# Substitutions in a minibinder against a Flavobacteriales GIY-YIG nuclease family protein

Target sequence: MKSEIKYIELKTGYSDNGPAWIGIVSFSKTGRTLYFDGKAFQSLNGNGISGNYYEIESGDEYWISGVKKNQNDRHLSGGGKINIEKRVLSEYLQIINQTNLKEKDYDIIEVEEEIPTARINDIENQKHESESGIDINKRFLKPTEMTNDELKYFIDYYKDHSINGTYLKGRKNSRNTMNELIAEKENRKKKP

Starting minibinder (64 residues): SELDLDKLRRHARRRERAAGFRGVSQDDFLMILVHFVQYHRRLAEAGYDYEPFELFARFLAEYR

The modelled site on this GIY-YIG nuclease family protein was largely helical, comprising Arg139 to Pro143, Tyr157, Tyr158, His161, much of the stretch from Thr166 to Glu180, and a loop around Asn45. Every effect on binding described here, like every structure, came from computation rather than experiment.

Each mutant was compared with the reference, the best design up to that point. Residues numbered above 64 belong to the target, and lower numbers to the binder unless stated otherwise.

## 1. L30E

Leu30, in helix 2, had no assignable contacts because the starting design lacked a reliable pose. The predicted effect of L30E on affinity was beneficial, and the mutant became the reference. Glu30 grazed Arg139 and Phe140, so a negative charge near the arginine may have helped orient the binder.

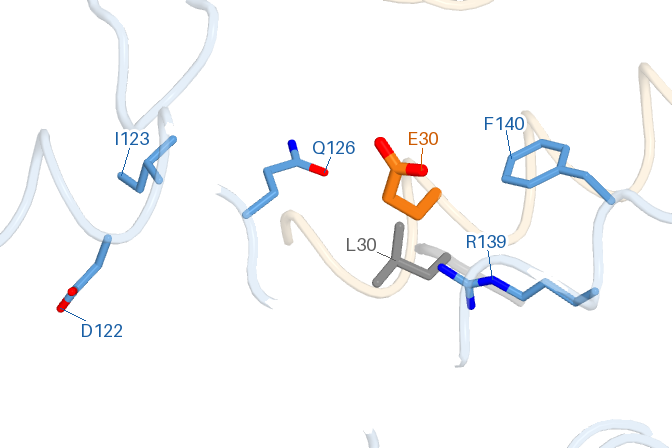
L30E, with the old side chain in gray, the new in orange, and target Asp122, Ile123, Gln126, Arg139 and Phe140 in blue. These views use one predicted model apiece and draw its polar contacts as dashes; the text follows the consensus of the predictions, so the two can differ.

## 2. E51D

Glu51 lay in a loop without persistent target contact. Here E51D kept predicted binding about steady and was not retained. Although the pose shifted and Arg41 gained a hydrogen bond to the Phe140 backbone, Asp51 also lacked a partner, which probably explained the tolerance.

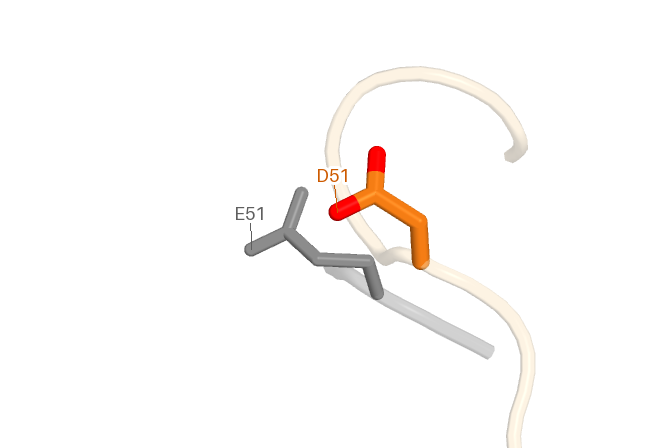
E51D, with no target residue near enough to be drawn.

## 3. R22Y+R41F+R42T

Loop residue Arg22 had no lasting contact. In helix 2, Arg41 lay against Lys142, while Arg42 hydrogen-bonded to Thr177 and formed a salt bridge with Glu180. With these substitutions included, the binder was expected to fall far short of the reference. No reliable pose remained. Loss of the Arg42 interactions was a plausible cause, though not an isolated one.

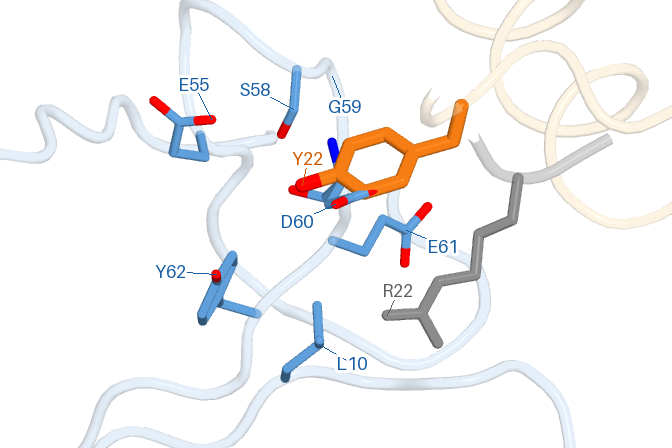
R22Y laid onto the earlier pose, near target Leu10, Glu55 and Ser58 to Tyr62.

## 4. E2S+H35N+E62D

His35, in helix 2, rested on Gly170 and Asn173 and hydrogen-bonded to Ser174. In the loops, Glu2 had no stable partner and Glu62 paired with Lys169. When these substitutions were made, the binder was predicted to bind better, and all three were carried forward.

Asn35 kept the Asn173 and Ser174 contacts and hydrogen-bonded to the Gly170 backbone. Asp62 added packing to the Lys169 salt bridge, while Ser2 stayed unengaged. In the shifted pose, Gln38 exchanged hydrogen bonds with Tyr158 and Thr177 for ones to the Arg139 and Leu141 backbones. The smaller asparagine may have seated helix 2 better, but its share of the gain was unresolved.

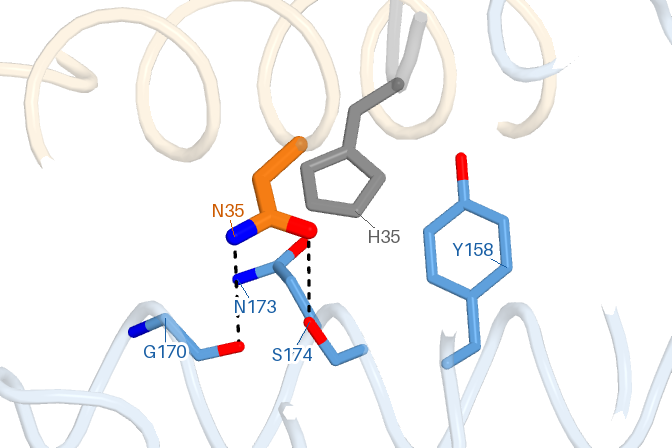
H35N with target Tyr158, Gly170, Asn173 and Ser174.

## 5. R17K+L33V+Q38V

Arg17, in helix 1, had no persistent contact. In helix 2, Leu33 brushed Phe140, and Gln38 hydrogen-bonded to the backbone of Arg139, Phe140 and Leu141 while resting on Thr177. With the substitutions in place, the binder underperformed the reference in predicted binding. Lys17 and Val33 held no contacts, and Val38 only skimmed Tyr158 and Thr177. Valine's side chain cannot hydrogen-bond, making the lost glutamine amide the likeliest cause.

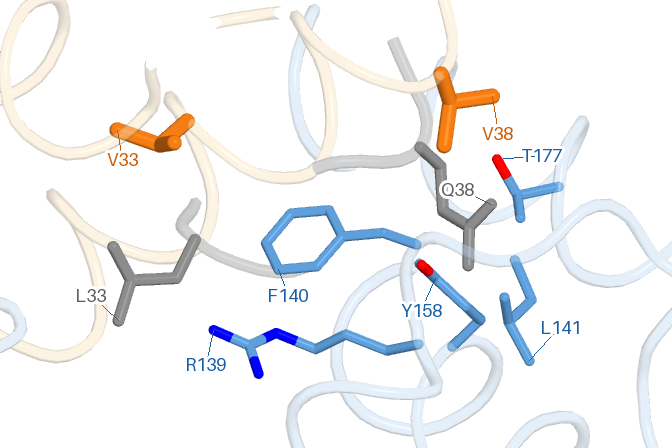
Q38V and L33V with target Arg139, Phe140, Leu141, Tyr158 and Thr177.

## 6. L33R+V34W+D62E

Leu33 lightly touched Phe140, its neighbor Val34 sat against Arg139, Phe140 and Tyr158, and Asp62 paired with Lys169. The computed effect on affinity was severely detrimental. The mutant could not be placed reliably, perhaps because tryptophan crowded the interface or Arg33 repelled Arg139.

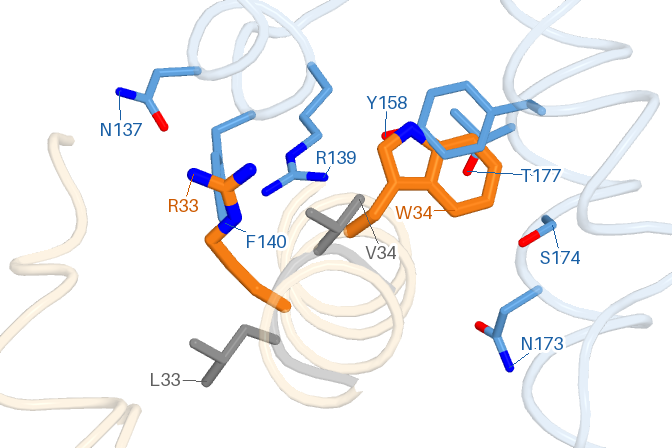
V34W and L33R laid onto the earlier pose, with target residues including Arg139, Phe140 and Tyr158.

## 7. E16L+A18R+D27E

Glu16 in helix 1 and Asp27 in helix 2 had no stable partners, and Ala18 in helix 1 grazed target Tyr14. Here the substitutions raised predicted binding greatly, giving a new reference.

Leu16 and Arg18 made no lasting contact, and Glu27 just reached His161. As the pose shifted, Phe21 met Tyr167 and Tyr63 formed a backbone-to-backbone hydrogen bond with Lys169, while Val34 left Tyr158 and Phe59 left Lys169. The substituted residues' own contacts did not explain the gain, which may have been indirect.

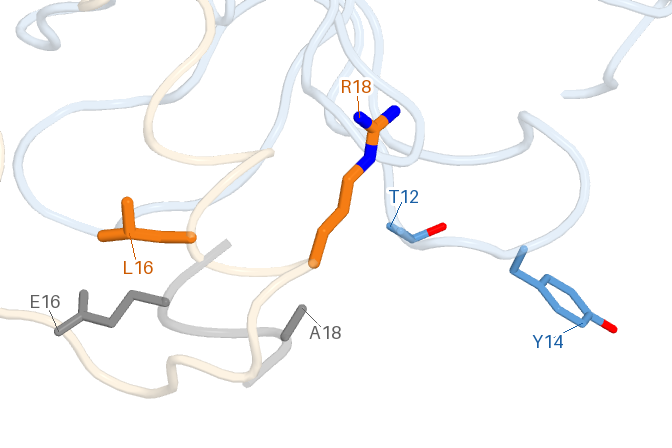
E16L and A18R with target Thr12 and Tyr14.

## 8. R10N

Arg10, in helix 1, leaned on target Asn45. With R10N included, the binder was expected to track the reference closely, and Arg10 was kept. Asn10 lost the contact while Arg41 gained one with Pro143, suggesting that the Arg10 contact was minor or readily offset.

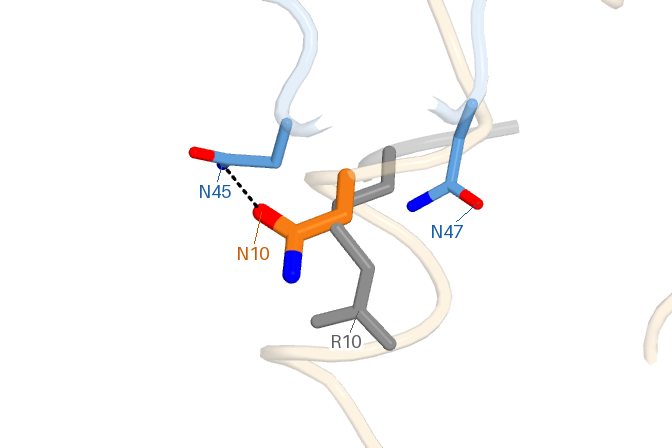
R10N with target Asn45 and Asn47.

## 9. S1M+V34P+Y50F

Loop residues Ser1 and Tyr50 were unengaged, whereas Val34 rested on Arg139 and Phe140. Once these substitutions were made, the binder was predicted to bind far worse. It adopted a different pose, with Phe50 on Phe140, Pro34 grazing target Gly46 and Met1 free. Proline probably disrupted helix 2, the main binding helix.

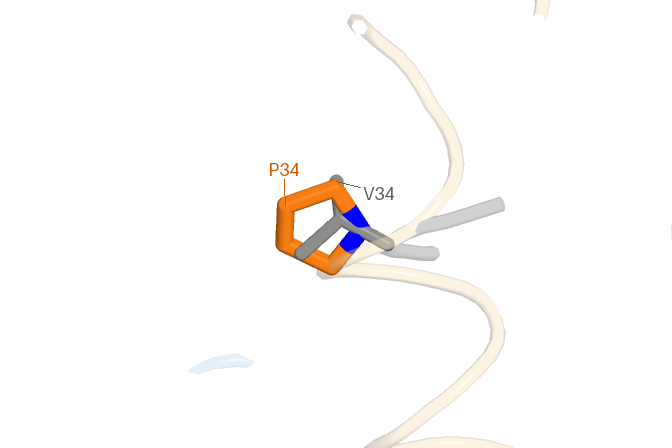
V34P, with the old binder laid onto the new pose and no target residue close enough to draw.

## 10. R10P

This substitution again replaced Arg10, which lay against target Asn45. With R10P in place, modelled binding fell below that of the reference. Pro10 had no partner, and the pose shifted. Arg13 and Leu16 reached target Ile49, and Arg13 paired with target Glu61, but Tyr63 lost its backbone bond to Lys169. Because asparagine had been tolerated, distortion of helix 1 was a likelier cause than the missing arginine.

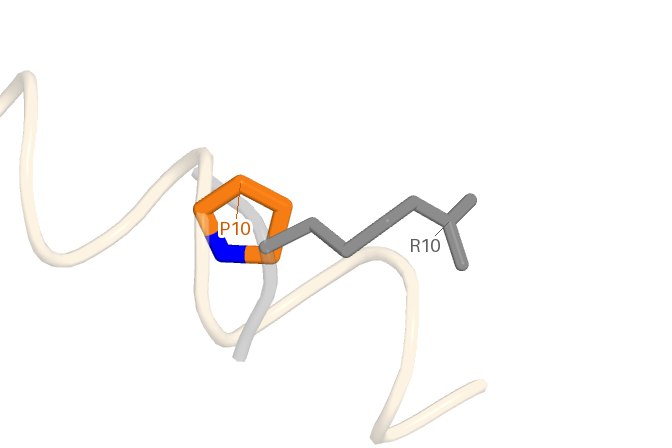
R10P, with the old binder laid onto the new pose and no target residue within drawing range.

## 11. L5I+F21V+R41W

Leu5 in helix 1 contacted Phe140, loop residue Phe21 contacted Tyr167, and Arg41 lay along Lys142 while forming a salt bridge with Glu180. The predicted effect on affinity was strongly detrimental. Ile5 still met Phe140, but Val21 lost Tyr167. Trp41 kept Lys142 and hydrogen-bonded to the Phe140 backbone, which Gln38 released. The lost aromatic packing and salt bridge may both have contributed.

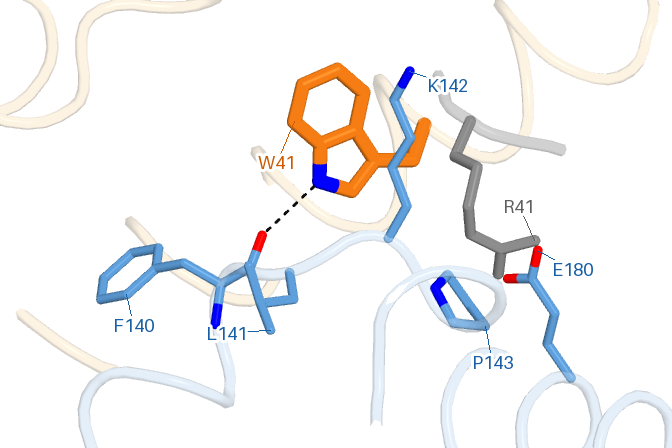
R41W with target Phe140 to Pro143 and Glu180.

## 12. D28N+R41H+R64K

Asp28, in helix 2, hydrogen-bonded to Thr166 and packed against it and Tyr167. Arg41 engaged Lys142 and Glu180, and terminal Arg64 touched Tyr167. Here the substitutions lowered computed binding. Asn28 kept the hydrogen bond, and both it and Lys64 still met Tyr167. His41, like Trp41, gave up Glu180 and bonded to the Phe140 backbone as Gln38 let go, suggesting a preference for arginine here.

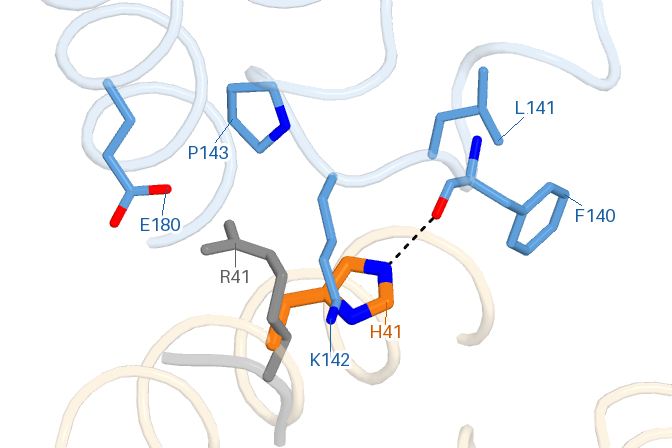
R41H with target Phe140 to Pro143 and Glu180.

## 13. H11N+N35H+D62E

His11, in helix 1, brushed target Asn47. Asn35 hydrogen-bonded to Ser174 and the Gly170 backbone, and Asp62 paired with Lys169. As long as these substitutions were included, the binder was expected to underperform the reference. Asn11 grazed target Leu44, His35 lost the Gly170 hydrogen bond, and Glu62 traded the salt bridge for a backbone hydrogen bond. Gln38 also released the Arg139 and Phe140 backbones. Together with mutant 4, this pointed to a benefit from Asn35, Asp62 or both.

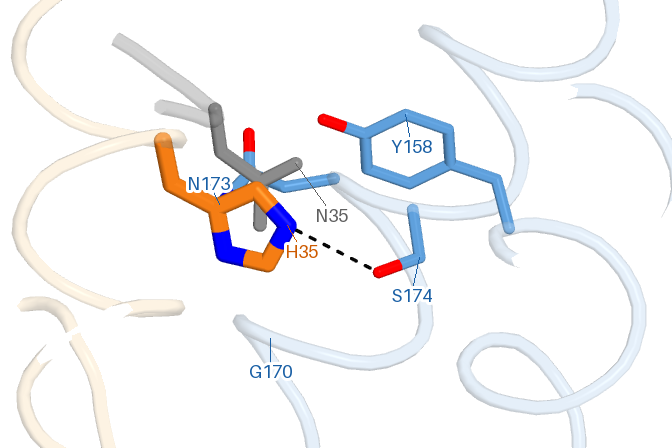
N35H with target Tyr158, Gly170, Asn173 and Ser174.

## 14. V37L

Val37, in helix 2, sat against Phe140. When V37L was made, the binder was predicted to bind far worse. Leu37 still contacted Phe140, but the pose shifted and Val34 regained Tyr158. The contacts did not explain so large a loss, although the longer side chain may have disturbed a close fit.

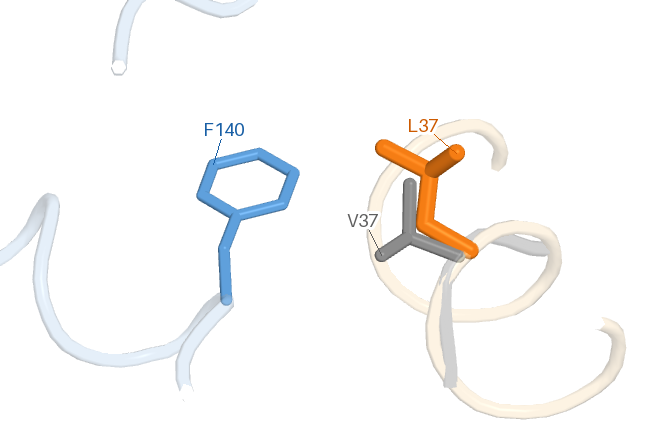
V37L beside target Phe140, with the old binder laid onto the new pose.

## 15. R9K+M31R+I32Y

Arg9, in helix 1, skimmed Phe140. In helix 2, Met31 nestled against Tyr157, Tyr158 and His161, and Ile32 brushed Tyr167. With these substitutions in place, predicted binding fell far below that of the reference. No dependable pose emerged, possibly because a charged arginine suited the aromatic patch less well than methionine.

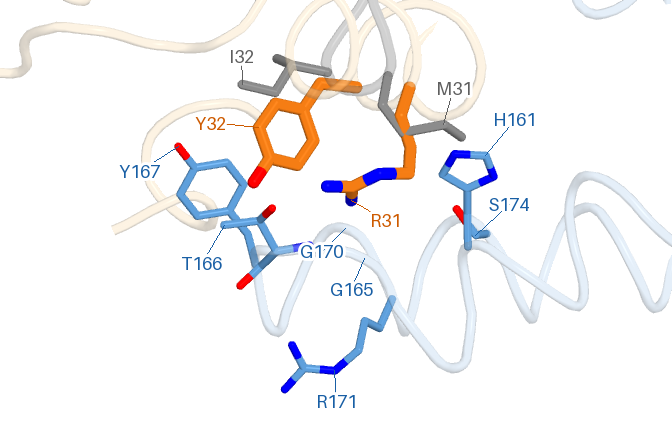
M31R and I32Y laid onto the earlier pose, with target residues including His161, Tyr167 and Arg171.

## 16. L5S+R10E+L33A

Leu5 and Leu33 both packed against Phe140 in the reference, and Arg10 against target Asn45. The modelled effect on affinity was heavily detrimental. The binder had no reliable placement, plausibly because it lost hydrophobic cover for Phe140, though the charge reversal at position 10 could have contributed.

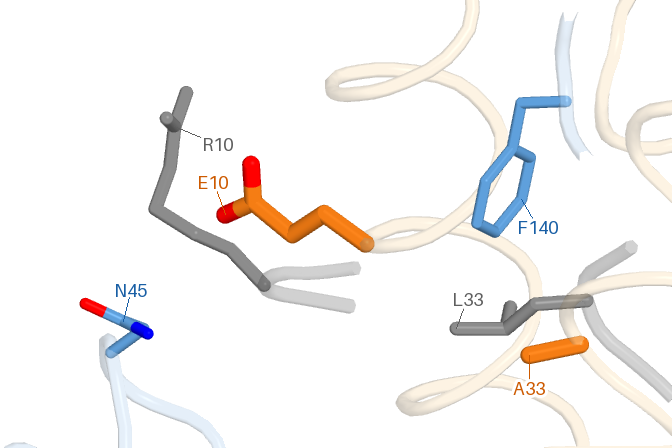
R10E and L33A laid onto the earlier pose, with target Asn45 and Phe140.

## The best design and what the predictions favored

Mutant 7 was the best design overall: SSLDLDKLRRHARRRLRRAGFRGVSQEDFEMILVNFVQYHRRLAEAGYDYEPFELFARFLADYR

It carried E2S+E16L+A18R+D27E+L30E+H35N+E62D, had a confidently modelled interface, and was predicted to bind far better than the start.

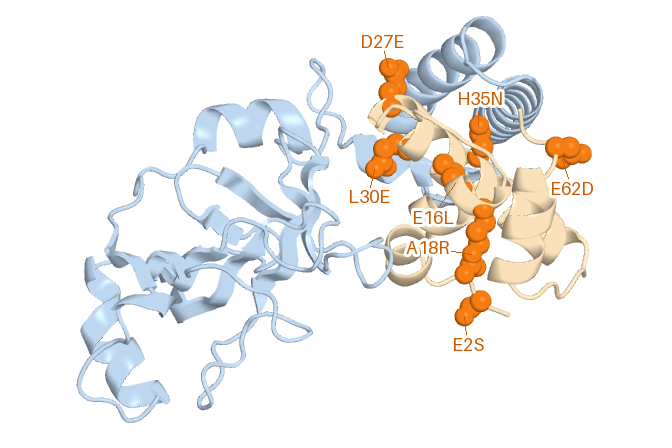
The final complex, with the target in pale blue, the binder in pale orange, and side chains differing from the start as orange spheres.

The predictions favored an interface carried by helix 2. Its nonpolar part placed Met31 against Tyr157, Tyr158 and His161, and gathered Leu33, Val34 and Val37 around Phe140, joined by Leu5 from helix 1. Its polar part used amides at 35 and 38 to hydrogen-bond with the target backbone, an acid at 30 to pair with Arg139, and arginines at 41 and 42 to pair with Glu180. From the loops, Phe21 and Tyr63 supplied aromatic packing on Tyr167, and Asp62 a short acid for Lys169.

The predictions disfavored leucine at 37 and proline at 10, each tested alone. Combined substitutions argued less directly against proline or tryptophan at 34, a positive charge at 31, smaller residues around Phe140, and removal of the interface amides or the arginines facing Glu180.